How does an antibody grip a surface where greasy helical side chains lie among acids and bases, beside a loop that offers both charges and bare backbone? That is the problem posed by this site on a core-binding (CB) domain-containing protein from an Actinomycetota bacterium.

The target sequence is: MASDSSIEIFLSHLSVERGMSKNTLQSYRRDLHSFQEFLSLRNRSISSAETADVEAFISSLKDGELKPSSIARTVVAIRILHVK

The starting antibody Fv is: VH: QVQLQQSGSEMARPGASVKLPCKASGDAQVRPRIHWVKQRHGHGPEWIGNIEMFEGDTNYAEKFKNKVTLTVDRSSRTVYMHLSRLTSEDSAVYYCTRVKGKRGLGYWGQGTSLTVSS VL: DILMTQTPLSLPVSLGDQASISCRSSQNLLDSNGNILLEWYLQRPGQSPKLLIYKASNRASGVPDRFSGSGSGTDFTLKISRVEAEDLGIYYCFQSLEYPRTFGGGTKLEIK

Modelled complex:
Amino acid sequence: MASDSSIEIFLSHLSVERGMSKNTLQSYRRDLHSFQEFLSLRNRSISSAETADVEAFISSLKDGELKPSSIARTVVAIRILHVK
Amino acid sequence: QVQLQQSGSEMARPGASVKLPCKASGDAQVRPRIHWVKQRHGHGPEWIGNIEMFEGDTNYAEKFKNKVTLTVDRSSRTVYMHLSRLTSEDSAVYYCTRVKGKRGLGYWGQGTSLTVSS
Amino acid sequence: DILMTQTPLSLPVSLGDQASISCRSSQNLLDSNGNILLEWYLQRPGQSPKLLIYKASNRASGVPDRFSGSGSGTDFTLKISRVEAEDLGIYYCFQSLEYPRTFGGGTKLEIK
Repeated sequence: MASDSSIEIFLSHLSVERGMSKNTLQSYRRDLHSFQEFLSLRNRSISSAETADVEAFISSLKDGELKPSSIARTVVAIRILHVK
Repeated sequence: QVQLQQSGSEMARPGASVKLPCKASGDAQVRPRIHWVKQRHGHGPEWIGNIEMFEGDTNYAEKFKNKVTLTVDRSSRTVYMHLSRLTSEDSAVYYCTRVKGKRGLGYWGQGTSLTVSS
Repeated sequence: DILMTQTPLSLPVSLGDQASISCRSSQNLLDSNGNILLEWYLQRPGQSPKLLIYKASNRASGVPDRFSGSGSGTDFTLKISRVEAEDLGIYYCFQSLEYPRTFGGGTKLEIK
């Protein structure tokens, strides 16, 4: 279900369109892979994800004690993913 | 269901190093923070530190900073606690644990009993 | 480091008794959201610790209502209204306000 290639295609476009640093892209890659994994456990994909799925994911990150800056970065990565 | 799987017993000689695993499984929590607790026989528990499963972000109690290193293997969802320069003072049960829904440490491994003897 | 001090060290009881365990912290445990980051754990012989109470007064899932936590500031209490055999063991208070996380020294609940 989840594929590294769909995330890599998105990150490639982001690199070209916005000129983001390698470190930022690597951080977003990690964030989006964790989102994709979360969705797959709910029988969803990035393309079928709804607002409720995003909210549940962010809630799970808070529950797992992910630090606030990493949660904020993950929210940004997901938001950019859905701009189109 | 959530499980934190630890080895039951480990033996080591003074001066050696050991690597204690804690494997997380069983729920949709993809980025848990795993805490480690030391408990010597007849003593209360001591918090050692924690590590976040995905990025490897760590916190350590000062007394353990030169004894303990925490690492992760994301692909196997396993956290490792590395103990170095072992002495008899390191003989203890070591627990891994994580928060349940922001409600305290609700998930505990069974503990690994480490024996350091000559 | 936040020092957590428990009294008594040992609490002998008969089954059916009420038990009361005290914990004092070296500083207030209130976070910026108004939560009191104080927890209580029971460790039965040969077992891992089990969460009983979080945020000073909330029972964890599956914990009987004979357990109640209370307190504010630096003084906290765990009460067991009618002690049962499964309640025997060592009770620890624990603060999660700041690093390092710290436990109290323990209170052993045992049959007299």

Binder residues are marked HC (heavy chain) or LC (light chain), unmarked residues belong to the target, and numbering runs sequentially along each chain. Every structure here, and every gain, loss or tie, is a computed estimate rather than a measurement.

At the outset, HC CDR-H1 lies against the helical residues Ser34, Glu37 and Phe38 and reaches the loop around Gly64 and Glu65. Each round mutates the current lead, initially this starting design.

Round 1 combines HC Q29H, V30H and E55R, and the binder likely ranks far below the current lead. Originally, HC Gln29 hydrogen-bonds to the Ser60 backbone, HC Val30 rests on Ser34, Glu37 and Phe38, and HC Glu55 pairs with Arg73 and hydrogen-bonds to Ser70. The variant has no reliable pose. An arginine facing Arg73 could be repelled, but the histidines may matter as much.

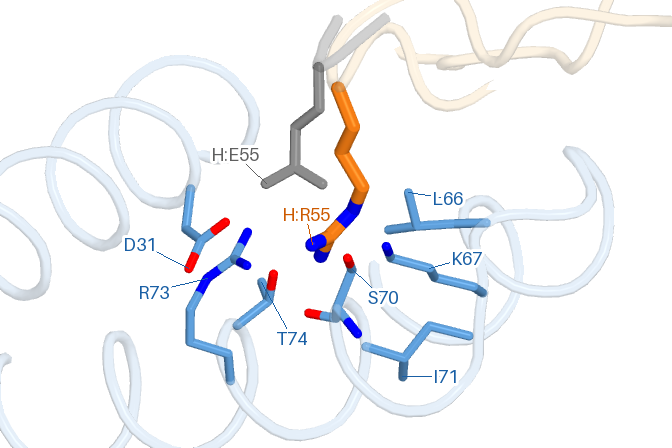
HC E55R, laid onto the earlier pose near Asp31, Ser70 and Arg73, with the old side chain gray, the new one orange and target residues blue. Each close-up shows one of several predicted models, with close polar atoms joined by dashes; the text follows the consensus of the predictions, so the two can differ.

Once HC V30I, HC E55L and LC R101N are introduced in round 2, the predicted interaction weakens. Isoleucine adds bulk where valine meets the helix, leucine cannot keep the salt bridge to Arg73, and LC Arg101 only grazed Glu65. With no dependable placement for the variant, we cannot apportion the loss.

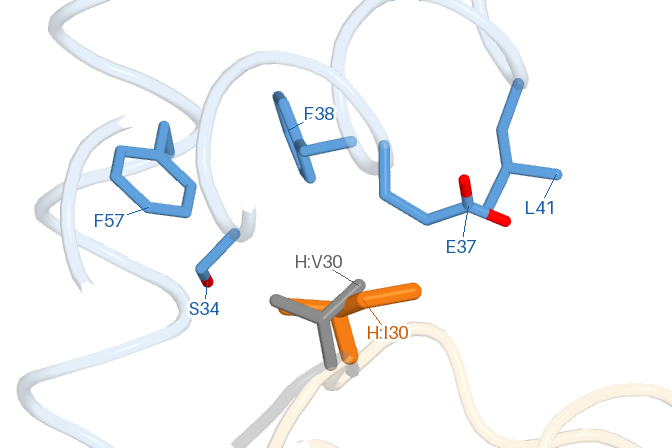
HC V30I beside Ser34, Glu37 and Phe38.

In round 3, HC R31H, HC E55Q and LC R101T yield a much looser predicted binder. In the lead, HC Arg31 forms a salt bridge with Asp31 and lies against Ser34, Leu61 and Leu66. Histidine is shorter and mostly neutral, while glutamine removes the charge facing Arg73. Lost ion pairs are a plausible cause, though the new pose is uncertain.

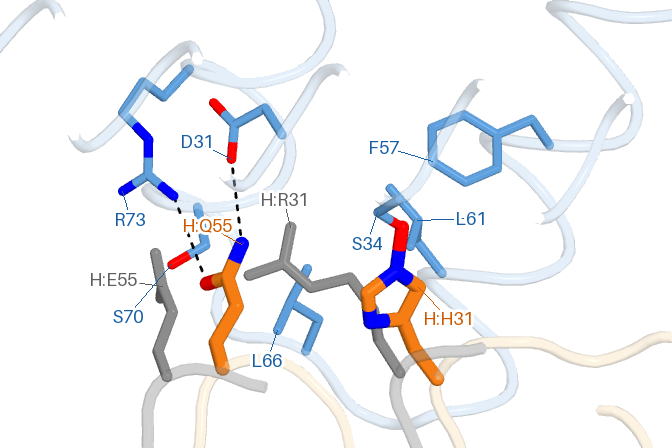
HC R31H and E55Q near Asp31, Leu61, Ser70 and Arg73.

With HC G101R alone in round 4, the binder likely ranks alongside the current lead. This CDR-H3 position just brushes Asp63, whether it holds glycine or arginine. Placing a positive charge near an acid does not guarantee a salt bridge, and the lead is unchanged.

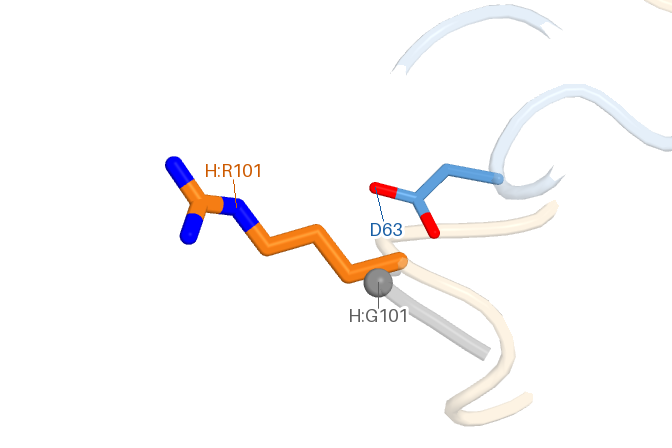
HC G101R next to Asp63.

Once round 5 introduces HC Q29E, D57F and K102Q, the modelled interaction keeps about the same strength. The pose shifts, however. HC Glu29 loses glutamine's bond to Ser60, and HC Phe57 gives up aspartate's salt bridge to Lys67. Meanwhile HC Gln102 leaves lysine's place against Lys62 to hydrogen-bond with the backbone of Gly64 and Leu66, as HC Arg33 releases the loop backbone. Gains and losses seem to cancel, and the mutations are not kept.

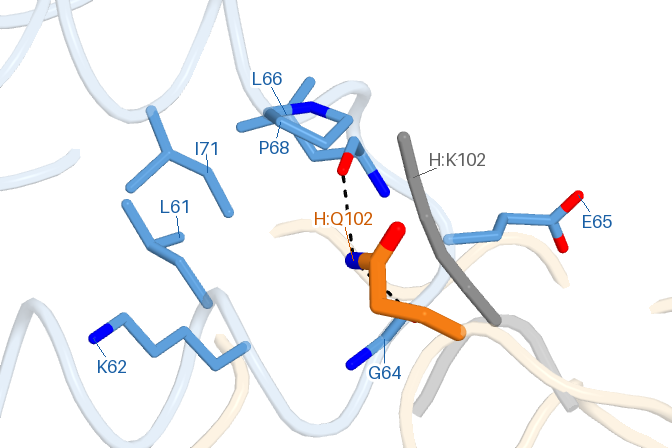
HC K102Q near Gly64, Glu65 and Leu66, with the old binder laid onto the new pose.

Round 6 applies HC R31L, HC G101R and LC R101D, yielding a looser predicted binder. Leucine might suit Leu61 and Leu66 but cannot pair with Asp31, and the LC aspartate puts an acid near Glu65. Since HC G101R was neutral alone, suspicion falls on the other two, without a trustworthy pose to decide between them.

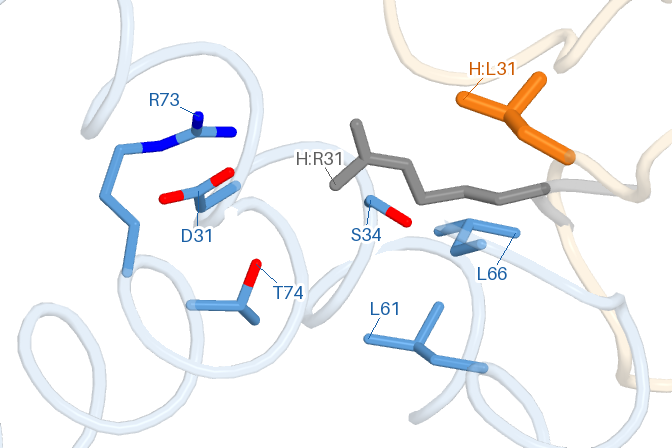
HC R31L among Asp31, Ser34, Leu61 and Leu66.

With HC R33L in round 7, the binder likely ranks below the current lead. HC Arg33 lies along Glu65 and hydrogen-bonds to the backbone of Gly64 and Glu65, whereas the leucine variant cannot be placed with confidence. This mutation stands alone, so we can infer that a long, polar, positive side chain suits this acidic spot better than a branched hydrocarbon.

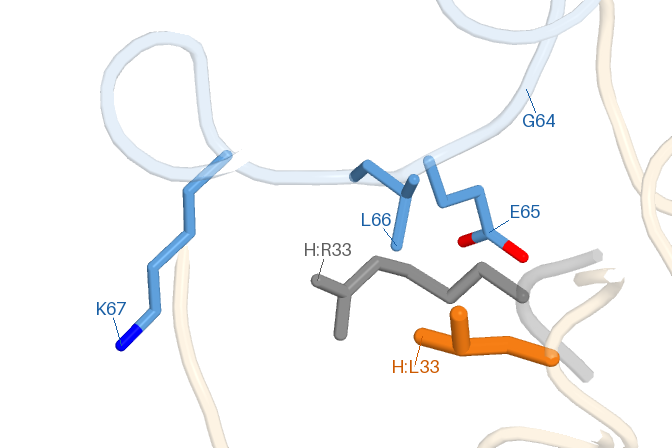
HC R33L against the loop from Gly64 to Lys67.

Once HC R31Q, P32R and D57K enter in round 8, the predicted interaction weakens sharply. Glutamine drops the charge that met Asp31, arginine replaces a rigid proline at the edge of Gly64, and lysine puts a like charge where aspartate paired with Lys67. No clear pose emerges, and any of these could contribute.

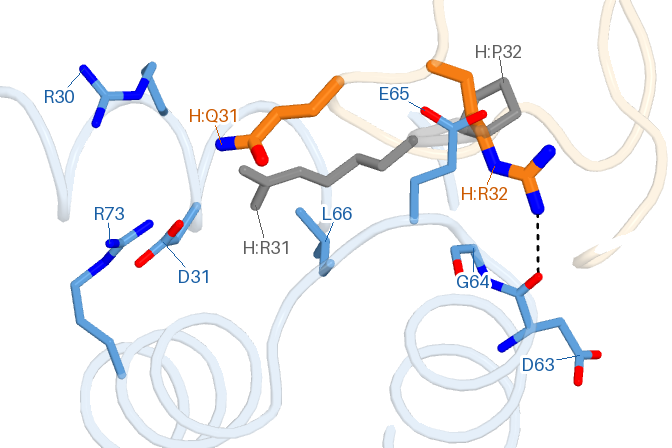
HC R31Q and P32R near Asp31, Gly64 and Leu66.

HC R33N, E52L and G101H, applied in round 9, yield a far looser binder in the model. HC Glu52 had rested on Leu66, and HC Gly101 hardly met Asp63. Asparagine is polar but lacks the reach and charge of HC Arg33, which fits round 7, although three mutations and an unresolved pose leave the cause open.

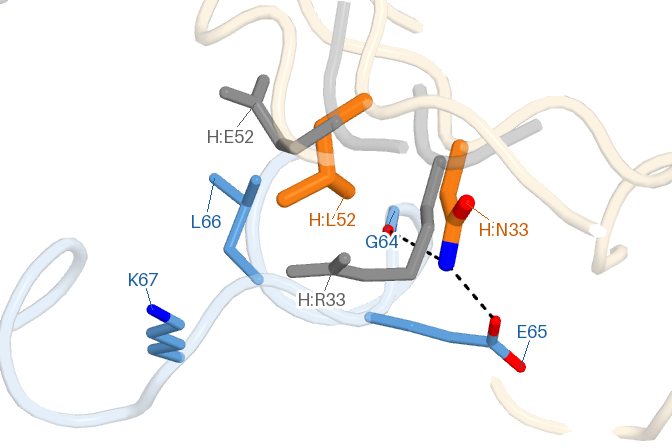
HC R33N and E52L beside Gly64, Glu65 and Leu66.

With HC A28N, G101R and K102R in round 10, the binder likely ranks above the current lead. Where HC Lys102 simply leaned on Lys62, arginine also hydrogen-bonds to Ser59 and forms a salt bridge with Asp63, despite the like charge of Lys62. HC Asn28 touches Phe38 more lightly than alanine did, and HC Arg101 still only skims Asp63. The broad guanidinium group at HC 102 is an appealing explanation, but it is not tested alone. All three mutations carry forward.

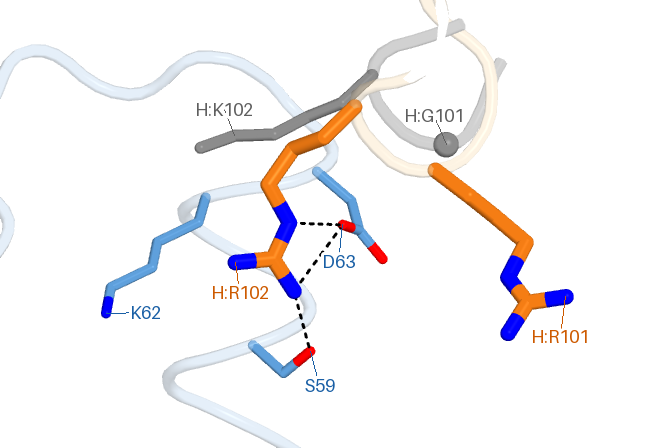
HC K102R and G101R near Ser59, Lys62 and Asp63.

Once HC Q29N is introduced in round 11, the predicted interaction strengthens. Asparagine keeps glutamine's hydrogen bond to the Ser60 backbone, adds one to the Asp63 backbone, and nestles against Ser60 and Leu61. The pose shifts: HC Phe54 meets His33 and HC Arg98 bonds to the Asp63 backbone, while HC Arg33 lets go of the loop backbone and HC Glu52 leaves Leu66. The shorter amide apparently fits this helix end better, and the variant becomes the current lead.

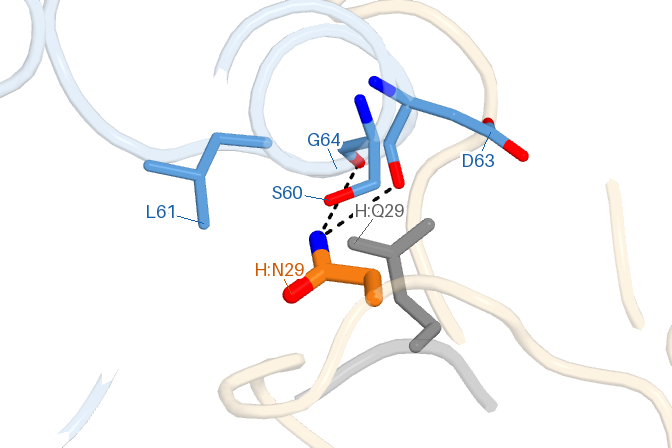
HC Q29N beside Ser60, Leu61 and Asp63.

HC N28D, applied in round 12, yields a much looser predicted binder. Both asparagine and aspartate make only glancing contact with Phe38, but the neighboring HC Asn29 now loses Leu61 and its bond to Asp63. Salt bridges gained from HC Arg102 to Asp63 and from LC Arg101 to Glu65 do not compensate. Perhaps a carboxylate is poorly accommodated beside Phe38 and Leu41, where neutral alanine and asparagine are tolerated.

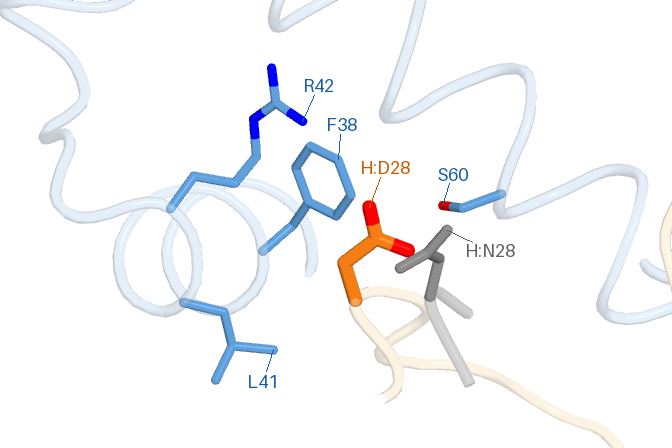
HC N28D near Phe38, Leu41 and Ser60.

With HC R31G, R33I and F54D in round 13, the binder likely ranks far below the current lead. Glycine removes the side chain that met Asp31, Leu61 and Leu66, and isoleucine replaces the arginine on Glu65. Aspartate takes the place of a ring lying on His33, Ser34 and Glu37, where an acid might be repelled. No credible pose remains to separate these effects.

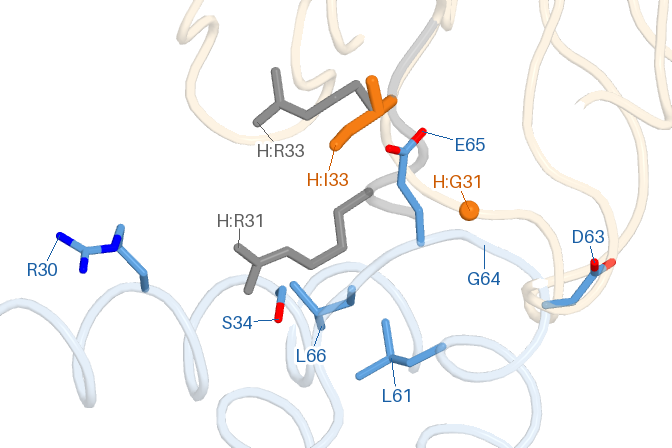
HC R31G and R33I, laid onto the earlier pose near Leu61, Glu65 and Leu66.

Once HC P32A, HC V99I and LC L37E are introduced in round 14, the modelled interaction strengthens. HC Ile99 rests on Glu65, where valine touched both Gly64 and Glu65, and the other two positions make no lasting target contact before or after. Elsewhere, HC Asn28 settles on Phe38 and HC Arg102 on Glu65, while HC Arg31 loses its salt bridge to Asp31. These contacts do not clearly explain the gain. All three mutations are kept.

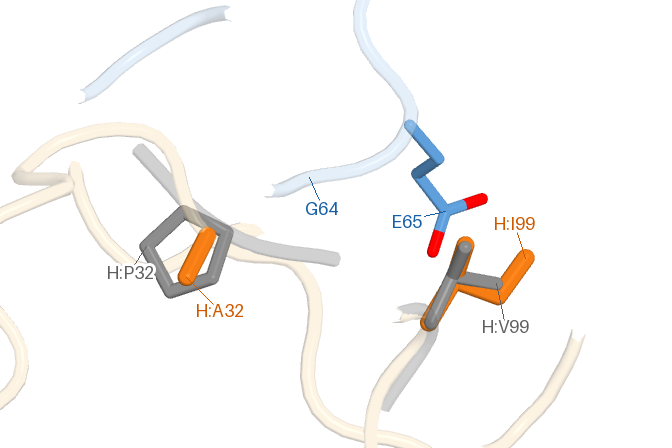
HC V99I and P32A near Gly64 and Glu65.

Round 15 applies HC N28S, N29A and Y107W, yielding a far looser predicted binder. Serine only grazes Phe38, alanine abandons asparagine's bonds to Ser60 and Asp63, and tryptophan loses tyrosine's hydrogen bond and packing with Asp63. The pose shifts, and HC Arg98 also loses its bonds to Asp63. A new salt bridge from HC Asp27 to Arg42 seems a poor exchange for that network.

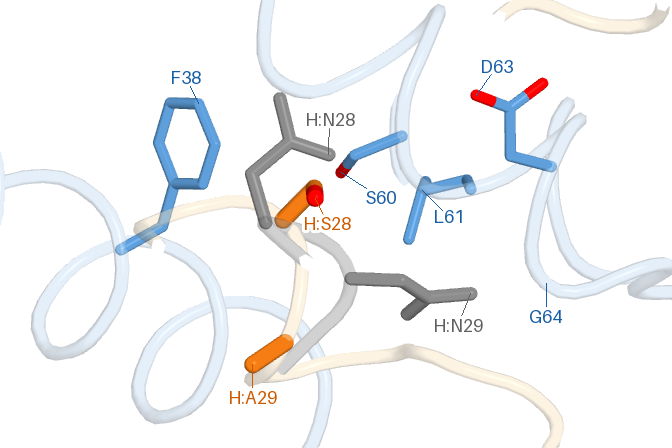
HC N29A and N28S near Phe38, Ser60 and Asp63.

With HC V30K, R101W and Y107N in round 16, the binder likely ranks well below the current lead. Lysine merely brushes Glu37, forfeiting valine's fit against the helix. Tryptophan loses the bond from the HC 101 backbone to Asp63, and asparagine at HC 107 no longer holds Asp63. In the shifted pose, HC Arg33 regains the loop backbone, but HC Asn28 and Asn29 lose their packing, suggesting that both helix and loop contacts suffer.

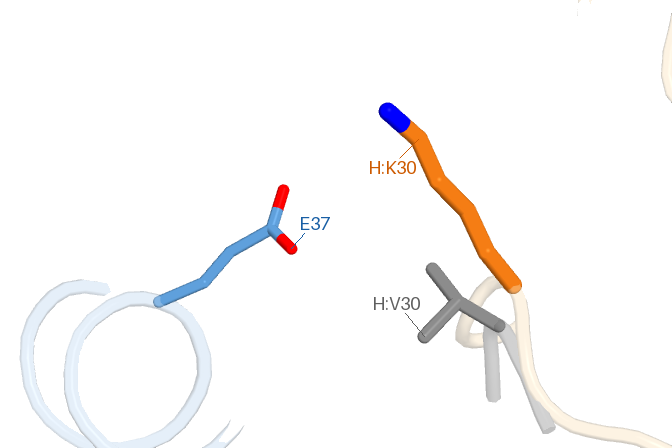
HC V30K near Glu37, with the old binder laid onto the new pose.

The best design overall is the one from round 14, carrying HC A28N, Q29N, P32A, V99I, G101R and K102R with LC L37E. It is predicted to bind far better than the start, with a confidently modelled interface.

Its sequence is: VH: QVQLQQSGSEMARPGASVKLPCKASGDNNVRARIHWVKQRHGHGPEWIGNIEMFEGDTNYAEKFKNKVTLTVDRSSRTVYMHLSRLTSEDSAVYYCTRIKRRRGLGYWGQGTSLTVSS VL: DILMTQTPLSLPVSLGDQASISCRSSQNLLDSNGNIELEWYLQRPGQSPKLLIYKASNRASGVPDRFSGSGSGTDFTLKISRVEAEDLGIYYCFQSLEYPRTFGGGTKLEIK

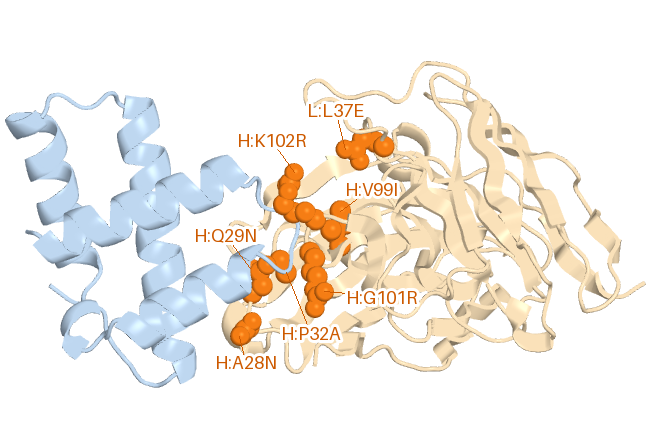
The final complex, with the target pale blue, the binder pale orange and side chains that differ from the start as orange spheres.

What does this target want? On the helical face, the predictions favor a neutral residue at HC 28 against Phe38, a compact valine at HC 30, and an aromatic ring at HC 54 over His33, Ser34 and Glu37. Charged partners border this patch in the final pose, with HC Glu55 pairing with Arg30 and the framework's HC Arg74 with Glu37. HC Arg31 packs on Ser34 and Leu61, and its reach may matter more than its original salt bridge.

At the loop, the predictions favor hydrogen-bonding side chains. The clearest single gain is the short amide of HC Asn29, bonded to the backbone of Ser60 and Asp63. HC Arg98, HC Tyr107 and the backbone of HC Arg101 also hold Asp63, HC Arg102 follows the backbone from Gly64 to Leu66, and HC Arg33, His35 and Ile99 surround Glu65.

The predictions argue most directly against aspartate at HC 28 and leucine at HC 33. They also discourage replacing HC Val30, Arg31, Glu55 or Tyr107, although that evidence comes only from combined mutations. Overall, they favor preserving the helix packing and the hydrogen bonds around Asp63 over adding salt bridges at their expense.